# Reshaping a minibinder against an acyl-CoA thioester hydrolase

The surface covered by the binder was largely helical, with aromatic, small and charged side chains lying beside the target's N-terminal strand. The target was an acyl-CoA thioester hydrolase from Pseudomonadota, and the binder had 81 residues. All structures and binding effects described here were computed, and none was measured.

Target sequence: METLKAVAHPWLCDAMGHMNVRFYTAFFDDASSFFVGGLGGGVDQLADAHLGWADVRHVVEFREEIRSGGLLRVCTRVIKVGRTSLTFQHELTGPCGNLHATMEVVSVMFDLEKRQAVPLPDTIRTAAEHLLSQQVD

Starting binder sequence: REKEVRDFLLDKGLVKPEDIISINSMSTSDSSFAILFLFKSDDDIGRVFVYKDSKKGKVSVSYREGEAAKKIAEELKKYFN

In silico complex, binder last:
């Protein structure tokens, strides 16, 4: 699933013409928010139930530096649907499909009042399981 | 729908073309969609997120980073009702 498309504008890059690491993280964080929002799990969508996502693990790998001016894409796939957690992975690719970076996320559905993990809501679980069933490894 | 949002933002003068980083849309059900808008804001990335569910008549909009994002969020909320 495409969760972000952007251009590596010169103002995103450092003095050497390579995209600054903080913007990789910004793109991945925004892609995560968009992805879970698409499953019905955005901040405003969960607010009435006092639920939220708690990211418990990020694993980032950097493969190739991003040069100024390139078109960038983030594609996101579900890795695992747990009882209280969702594992998904972002892949950041360039115009030729070359892999620049990846981030794997483990996020837990959290009751914000009781401060404890709770099962994924059925609508989110169903949407995530649907995506997982459509993916080809 | 991405083109629709792009045209709206540019026609209203809410963002310059060169400041647009990303406009992404996703259908979240048969009656709902989400939009993620990223743009240059004071040497950082501004963000506006839109969610609309036509069955519930709900439009929610959130934003990050400053008055430009706030204004864009307000205008998109009006636009989508």
């Amino acid at each position: 699933m495409e969760t972000l498309k952007a251009v590596a504008h010169p103002w995103l890059c450092d003095a050497m013409g390579h995209m600054n690491v903080r913007f990789y993280t910004a793109f991945f964080d925004d892609a995560s928010s968009f992805f879970v929002g698409g499953l019905g799990g955005g901040v405003d969508q969960l607010a009435d139930a006092h639920l939220g996502w708690a990211d418990v693990r990020h694993v980032v790998e950097f493969r190739e530096e991003i040069r100024s001016g390139g078109l960038l894409r983030v594609c996101t796939r579900v890795i695992k649907v747990g009882r209280t957690s969702l594992t998904f992975q972002h892949e950041l690719t360039g115009p030729c499909g070359n892999l620049h970076a990846t981030m794997e996320v483990v996020s837990v559905m959290f009751d914000l009042e009781k401060r404890q993990a709770v099962p994924l809501p059925d609508t989110i679980r169903t949407a995530a399981e649907h995506l997982l069933s459509q993916q080809v490894d | 729908r991405e083109k629709e949002v792009r045209d709206f933002l540019l026609d209203k003068g809410l963002v310059k073309p060169e400041d647009i980083i990303s406009i992404n849309s996703m259908s979240t059900s048969d009656s709902s969609f989400a939009i993620l808008f990223l743009f240059k804001s004071d040497d950082d990335i501004g963000r506006v997120f839109v969610y609309k569910d036509s069955k519930k008549g709900k439009v929610s909009v959130s934003y990050r980073e400053g008055e430009a994002a706030k204004k864009i969020a307000e205008e998109l909320k009006k636009y989508f009702n």

Each mutant was made from the incumbent, the best design up to that point, and compared with it. All edits were in the binder.

## 1. Positions 28 and 62

With leucine in place of Thr28 and methionine in place of Ser62, computed binding went up. The starting design had no reliable placement on the target. Now Leu28, in a loop, rested on target Gly38, and Met62, in the fourth strand, on target Val43. Nonpolar side chains probably suited these spots better than hydroxyls, though neither edit was tested alone. This mutant became the incumbent.

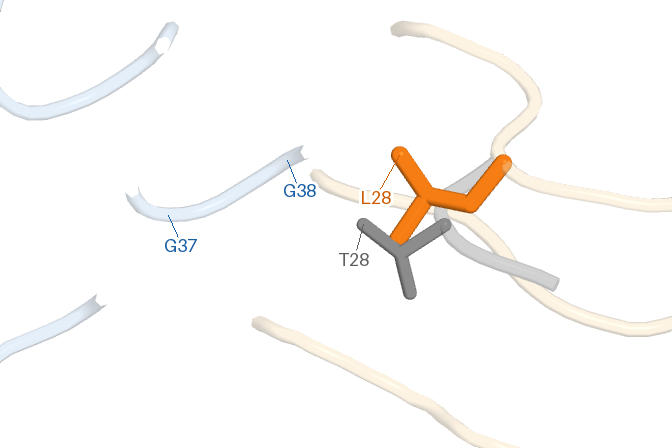
Leucine in place of Thr28 near target Gly37 and Gly38, with the old side chain gray, the new one orange and target residues blue. Throughout, dashed lines are the polar contacts of just the one model drawn; the text goes by what most predictions agree on, which may be fewer bonds.

## 2. Positions 36 and 38

Phenylalanine in place of Leu36 and valine in place of Leu38 sent computed binding sharply down, leaving no dependable pose. These second-strand leucines had shared target Leu4, with Leu36 also touching target Phe34, and Leu38 target Phe27 and Asp30. Enlarging one while shortening the other may have spoiled the fit.

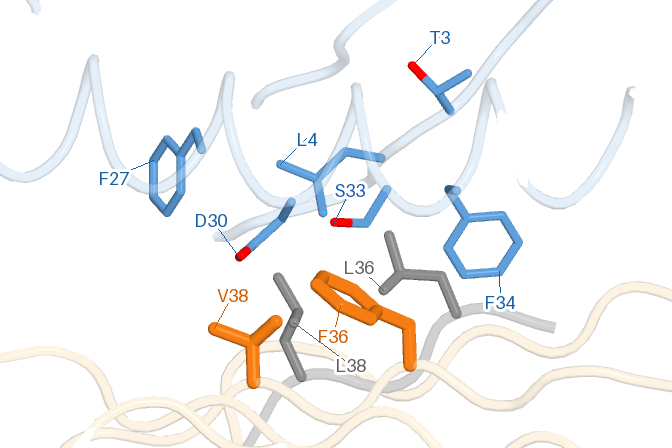
Phenylalanine in place of Leu36 and valine in place of Leu38, with target Leu4, Phe27, Asp30 and Phe34.

## 3. Positions 21 and 28

Predicted affinity was lower with valine in place of both Ile21 and Leu28. Ile21, in the first strand, had lain against target Trp11 and Phe27, and Leu28 against target Gly38. Trimming both may have cost nonpolar contact, but the mutant's placement was too uncertain to tell.

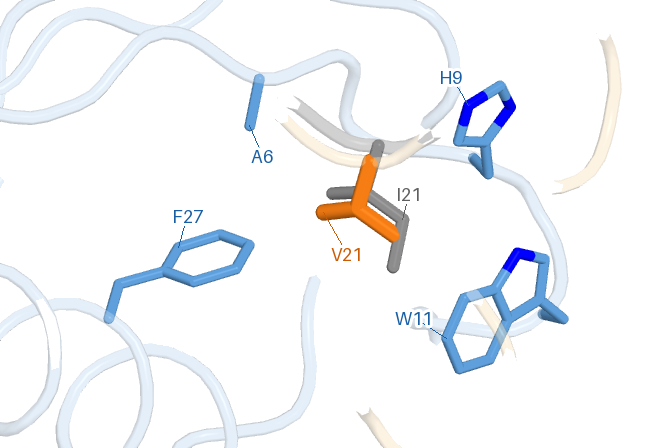
Valine in place of Ile21, with target Ala6, Trp11 and Phe27.

## 4. Positions 21 and 35

Valine in place of Ile21 and leucine in place of Ile35 left computed binding essentially unchanged. Val21 kept both aromatic partners and made a backbone hydrogen bond with target Val7, while position 35 still only grazed target Phe34. Gains and losses elsewhere may have cancelled, and the incumbent stayed.

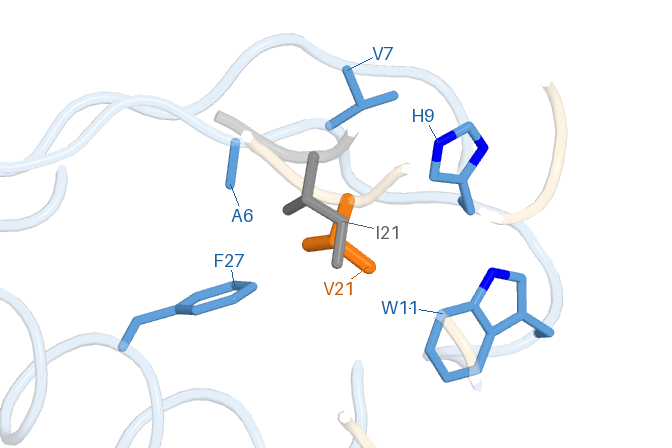
Valine in place of Ile21, with target Val7, Trp11 and Phe27.

## 5. Positions 20 and 40

Asparagine in place of Ile20 and phenylalanine in place of Lys40 gave much lower predicted affinity and no trustworthy pose. Ile20 had only brushed target His9, but Lys40 had lain against target Trp11. A rigid ring may have been a poor substitute for lysine's flexible chain.

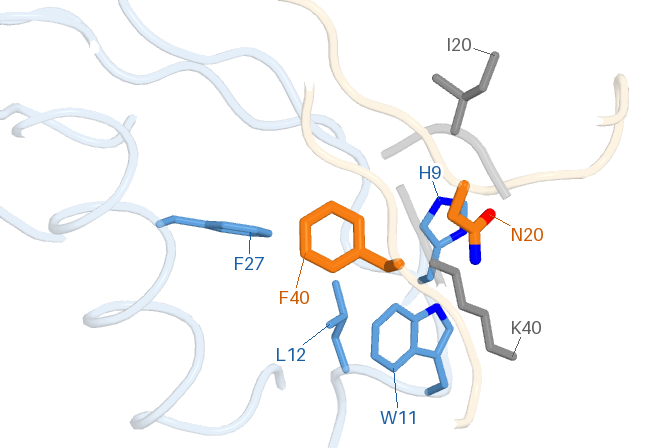
Asparagine in place of Ile20 and phenylalanine in place of Lys40, laid onto the incumbent's pose near target His9 and Trp11.

## 6. Positions 28 and 32

Valine in place of Leu28, with leucine in place of Ser32, raised predicted affinity. Val28 retained target Gly38 and added target Met1 and Leu131. Ser32 had lacked a stable partner, whereas Leu32 also settled on Gly38. Glycine leaves the helix backbone exposed, which plausibly welcomed a nonpolar cover. Both edits were carried forward.

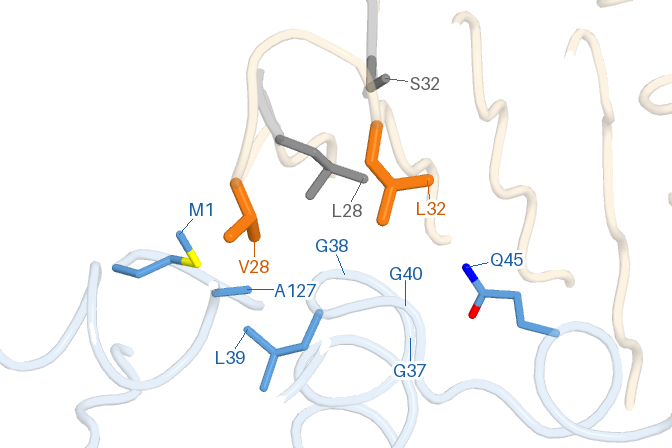
Valine in place of Leu28 and leucine in place of Ser32, with target Met1, Gly38 and Leu39.

## 7. Positions 40 and 44

Computed binding dropped steeply with phenylalanine in place of Lys40 and isoleucine in place of Asp44, and the pose became unreliable. Asp44 had only skimmed target Trp11 and Phe23. This repeat loss with Phe40 suggested that lysine suited Trp11 better, although the edit was never isolated.

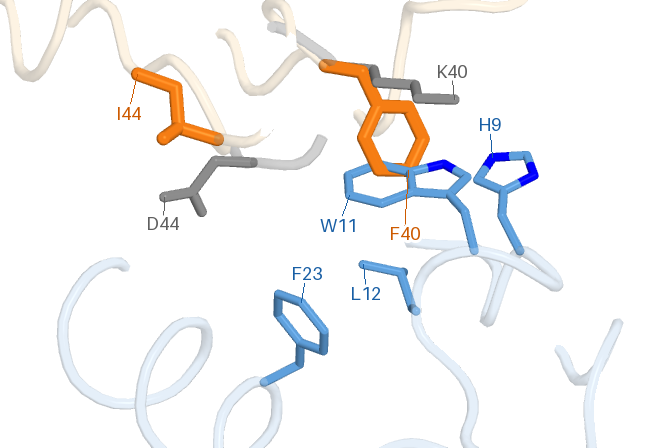
Phenylalanine in place of Lys40 and isoleucine in place of Asp44, laid onto the incumbent's pose near target Trp11 and Phe23.

## 8. Positions 25 and 51

Tyrosine in place of Ser25 and methionine in place of Tyr51 lowered predicted affinity greatly, with no credible placement. Tyr51, in the third strand, had touched target Gly37 and Gln45 and hydrogen-bonded to the backbone of target Ser33. Losing its flat ring may have hurt, as may adding bulk where Ser25 had grazed target Phe34.

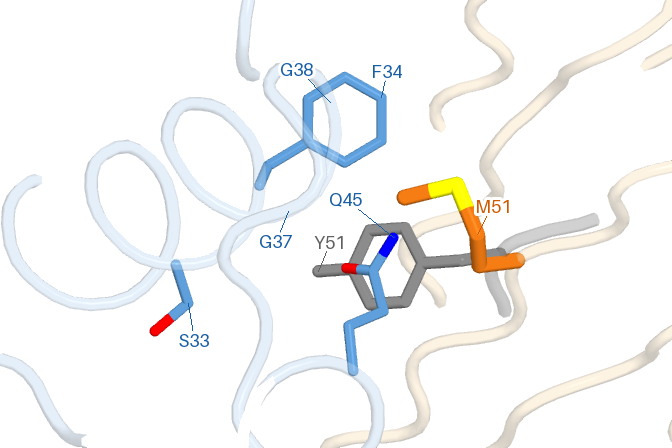
Methionine in place of Tyr51, with target Ser33, Gly37 and Gln45.

## 9. Positions 49 and 60

With valine in place of Phe49 and asparagine in place of Ser60, computed binding went far down and no firm pose emerged. Phe49 had covered target Ser33 and Phe34, a span that valine probably could not match. Ser60 had made only glancing contact with target Asp44 and Gln45.

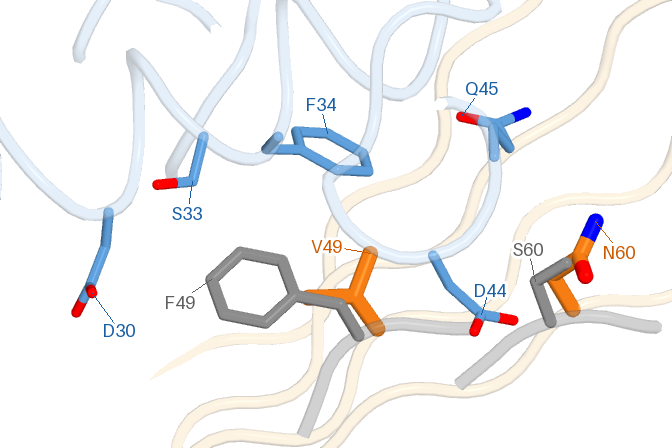
Valine in place of Phe49 and asparagine in place of Ser60, with target Ser33, Phe34, Asp44 and Gln45.

## 10. Positions 38 and 43

Glutamate in place of Leu38 and glutamine in place of Asp43 made predicted affinity much lower and the pose uncertain. Leu38 had sat on target Leu4 and Phe27, while Asp43 had scarcely reached target Trp11. A carboxylate on that greasy patch, near target Asp30, was the likelier problem.

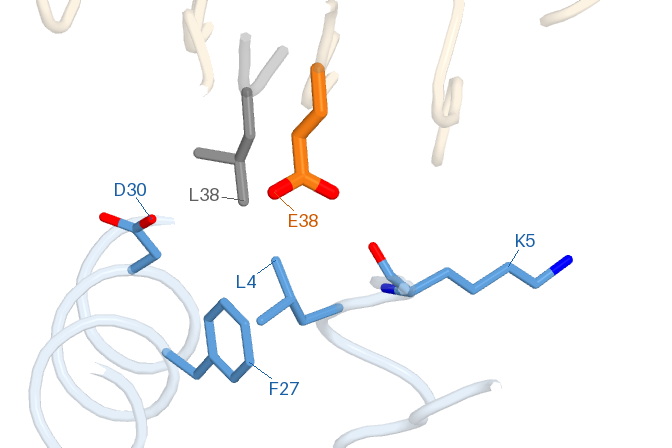
Glutamate in place of Leu38, with target Leu4, Phe27 and Asp30.

## 11. Positions 32 and 43

Phenylalanine in place of Leu32 and leucine in place of Asp43 brought computed binding down. The ring met only target Gly38, as leucine had, and Leu43 merely brushed target Trp11 and Arg22. Removing a negative charge near that arginine may have contributed.

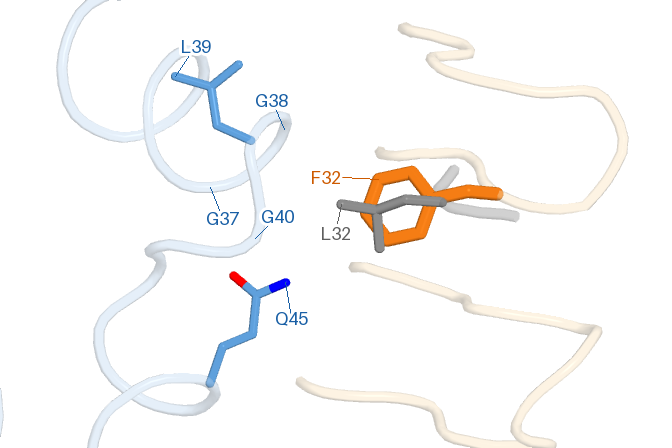
Phenylalanine in place of Leu32, with target Gly37, Gly38 and Leu39.

## 12. Positions 36 and 45

Predicted affinity fell far with glutamate in place of Leu36 and tryptophan in place of Ile45, and no reliable pose remained. Leu36 had touched target Asp30 and Phe34, so glutamate risked charge repulsion. Ile45 had nestled among target Leu12, Phe23 and Phe27, where tryptophan was perhaps too large.

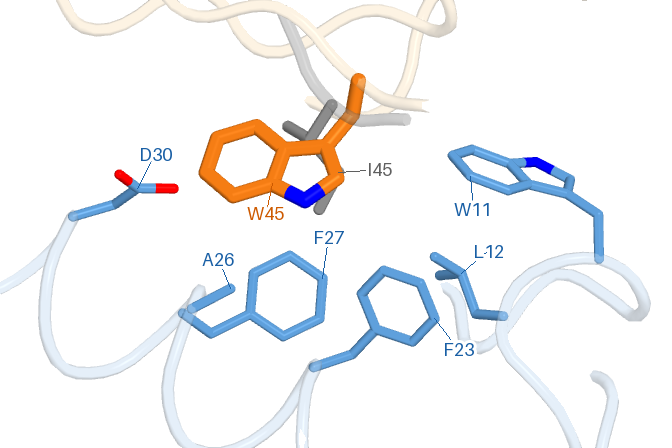
Tryptophan in place of Ile45, laid onto the incumbent's pose near target Leu12, Phe23 and Phe27.

## 13. Positions 22 and 51

Glycine in place of Ser22 and phenylalanine in place of Tyr51 moved computed binding up. Their hydrogen bonds, to the backbones of target Lys5 and Ser33 respectively, disappeared. However, Phe51 kept target Gly37 and Gln45 and added target Phe34, suggesting that the ring mattered more than the hydroxyl. Binder Ile20 and Ile21 also gained backbone hydrogen bonds to target His9 and Val7, perhaps because the first strand settled closer. This mutant took over as incumbent.

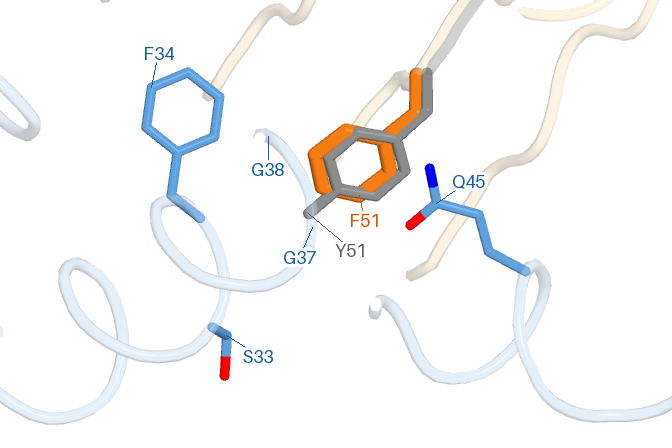
Phenylalanine in place of Tyr51, with target Phe34, Gly37 and Gln45.

## 14. Positions 2 and 20

Methionine in place of Glu2 and leucine in place of Ile20 produced a large fall in predicted affinity. Leu20 preserved the backbone hydrogen bond to target His9. Glu2, in the first helix, had formed a salt bridge with target Lys5, whereas Met2 found no lasting partner. The lost charge pair was the most evident explanation.

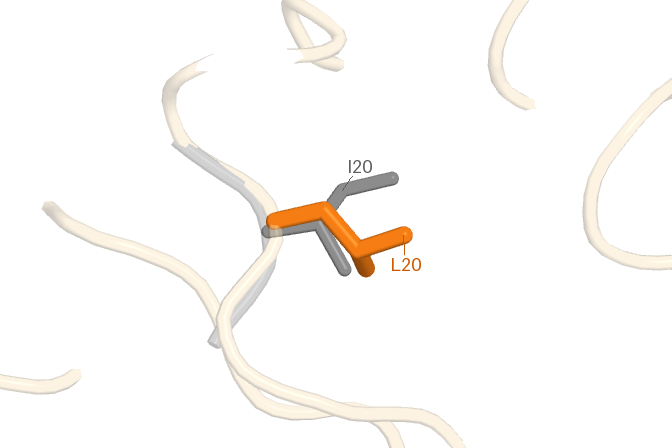
Leucine in place of Ile20, with no target residue close enough to be drawn.

## 15. Positions 36 and 44

Computed binding went down with phenylalanine in place of Leu36 and glycine in place of Asp44. Phe36 kept target Leu4 and Phe34 and added target Asp30, but binder Ile21 lost target Phe27, and binder Leu38 lost target Leu4. The ring may have displaced its neighbours, or glycine, which made no stable contact, may have loosened the third strand.

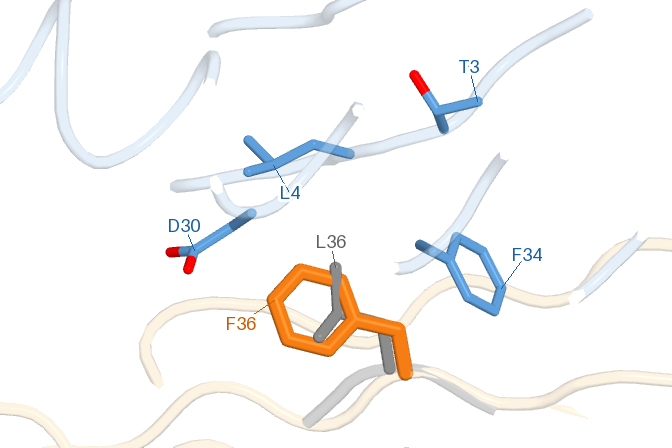
Phenylalanine in place of Leu36, with target Leu4, Asp30 and Phe34.

## 16. Positions 20 and 47

Valine in place of Ile20 and tyrosine in place of Arg47 left predicted affinity far lower, without a convincing pose. Ile20 had bonded to target His9 through its backbone, which valine could also offer. Arg47, in the third strand, had lain against target Asp30 and formed a salt bridge that tyrosine could not reproduce.

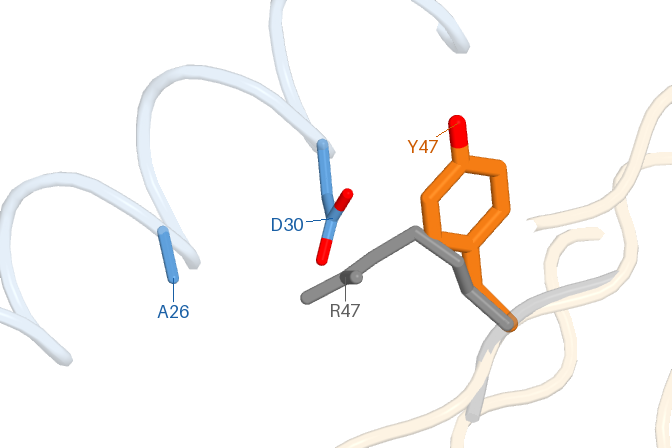
Tyrosine in place of Arg47, laid onto the incumbent's pose near target Ala26 and Asp30.

## 17. Positions 35 and 36

With methionine in place of Ile35 and valine in place of Leu36, computed binding went down markedly. Position 35 remained marginal beside target Phe34. Val36 held Phe34 but lost target Leu4, apparently for lack of reach, and binder Val28 and Leu32 lost target Met1 and Gly38 respectively.

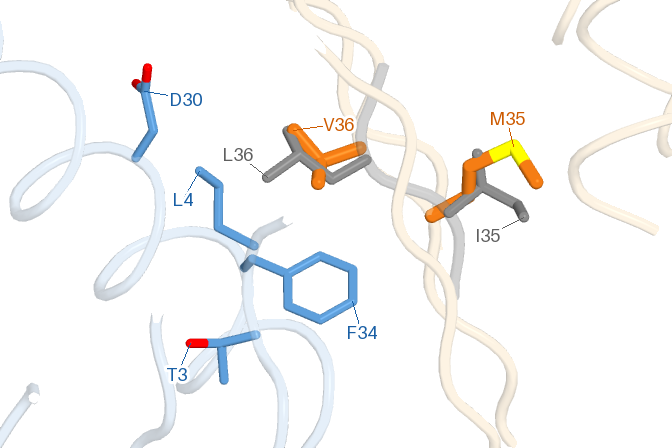
Methionine in place of Ile35 and valine in place of Leu36, with target Leu4 and Phe34.

## 18. Positions 21 and 47

Valine in place of Ile21 and isoleucine in place of Arg47 gave far lower predicted affinity and no dependable placement. Val21 had been tolerated in mutant 4, so suspicion fell again on the lost salt bridge to target Asp30.

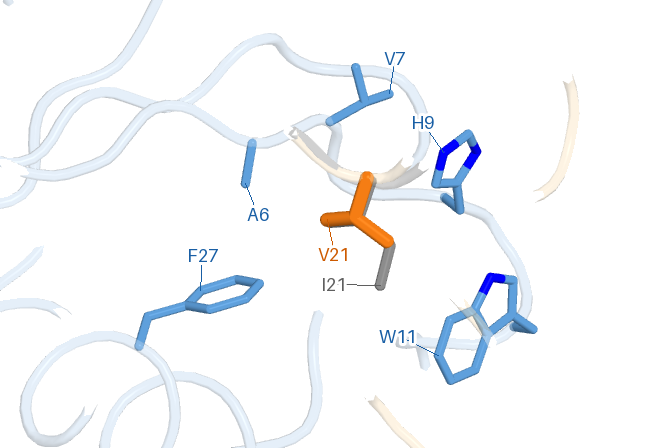
Valine in place of Ile21, laid onto the incumbent's pose near target Val7, Trp11 and Phe27.

## 19. Positions 21 and 29

Predicted affinity was higher with valine in place of both Ile21 and Ser29. Val21 preserved the contacts with target Ala6, Val7, Trp11 and Phe27. Ser29 had lacked a stable partner, while Val29 lightly touched target Gly38, Leu39 and Ala127. Binder Met26 also gained target Phe35. A more nonpolar loop may have helped, though these modest changes did not settle the cause. Both edits were kept.

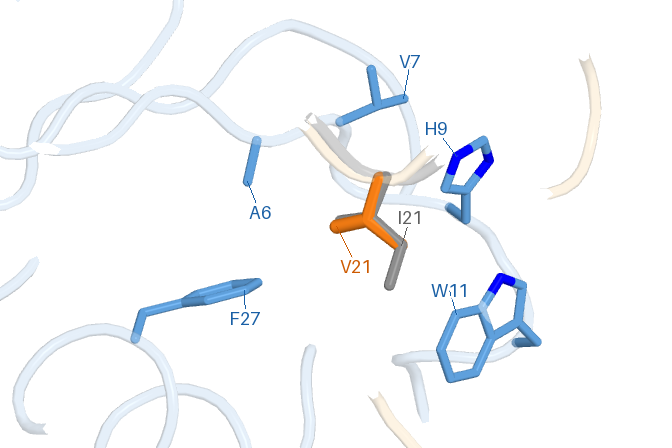
Valine in place of Ile21, with target Ala6, Val7, Trp11 and Phe27.

## What the target wanted

Mutant 19 was the best design overall, with a confidently modelled interface and far higher predicted affinity than the start. It carried the new residues Val21, Gly22, Val28, Val29, Leu32, Phe51 and Met62.

Final binder sequence: REKEVRDFLLDKGLVKPEDIVGINSMSVVDSLFAILFLFKSDDDIGRVFVFKDSKKGKVSVMYREGEAAKKIAEELKKYFN

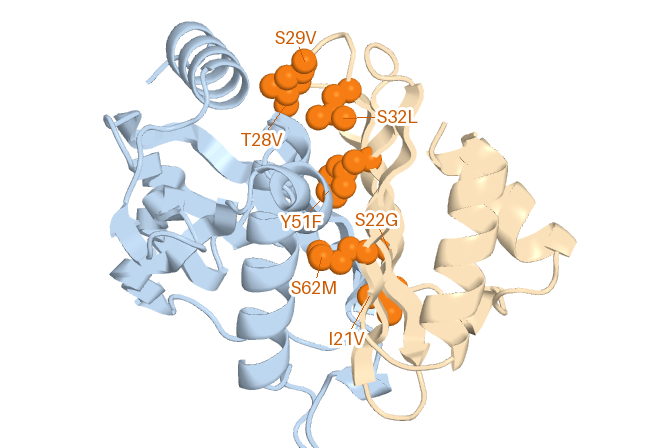
The final complex, with the target pale blue, the binder pale orange and side chains that differ from the start as orange spheres.

The predictions favored medium-sized aliphatic side chains at binder positions 21, 36, 38 and 45, covering target Leu4, Trp11, Phe23, Phe27 and Phe34. They favored aromatic rings at binder positions 49 and 51 beside target Phe34, and nonpolar residues at 26, 28, 32 and 62 around target Met1, Gly38, Leu39 and Val43.

The favored polar contacts joined binder Arg47 to target Asp30, binder Glu2 to target Lys5 and, in the final model, binder Asp44 to target Arg22. Binder Lys40 lay on target Trp11, and the backbone at binder positions 20 and 21 bonded to target His9 and Val7.

Since edits came in pairs, individual blame remained an inference. The pattern nevertheless argued against removing those charges, putting acids on the nonpolar patch, shortening binder Leu36, Leu38 or Phe49, and placing rings at binder positions 32, 36, 40 or 45.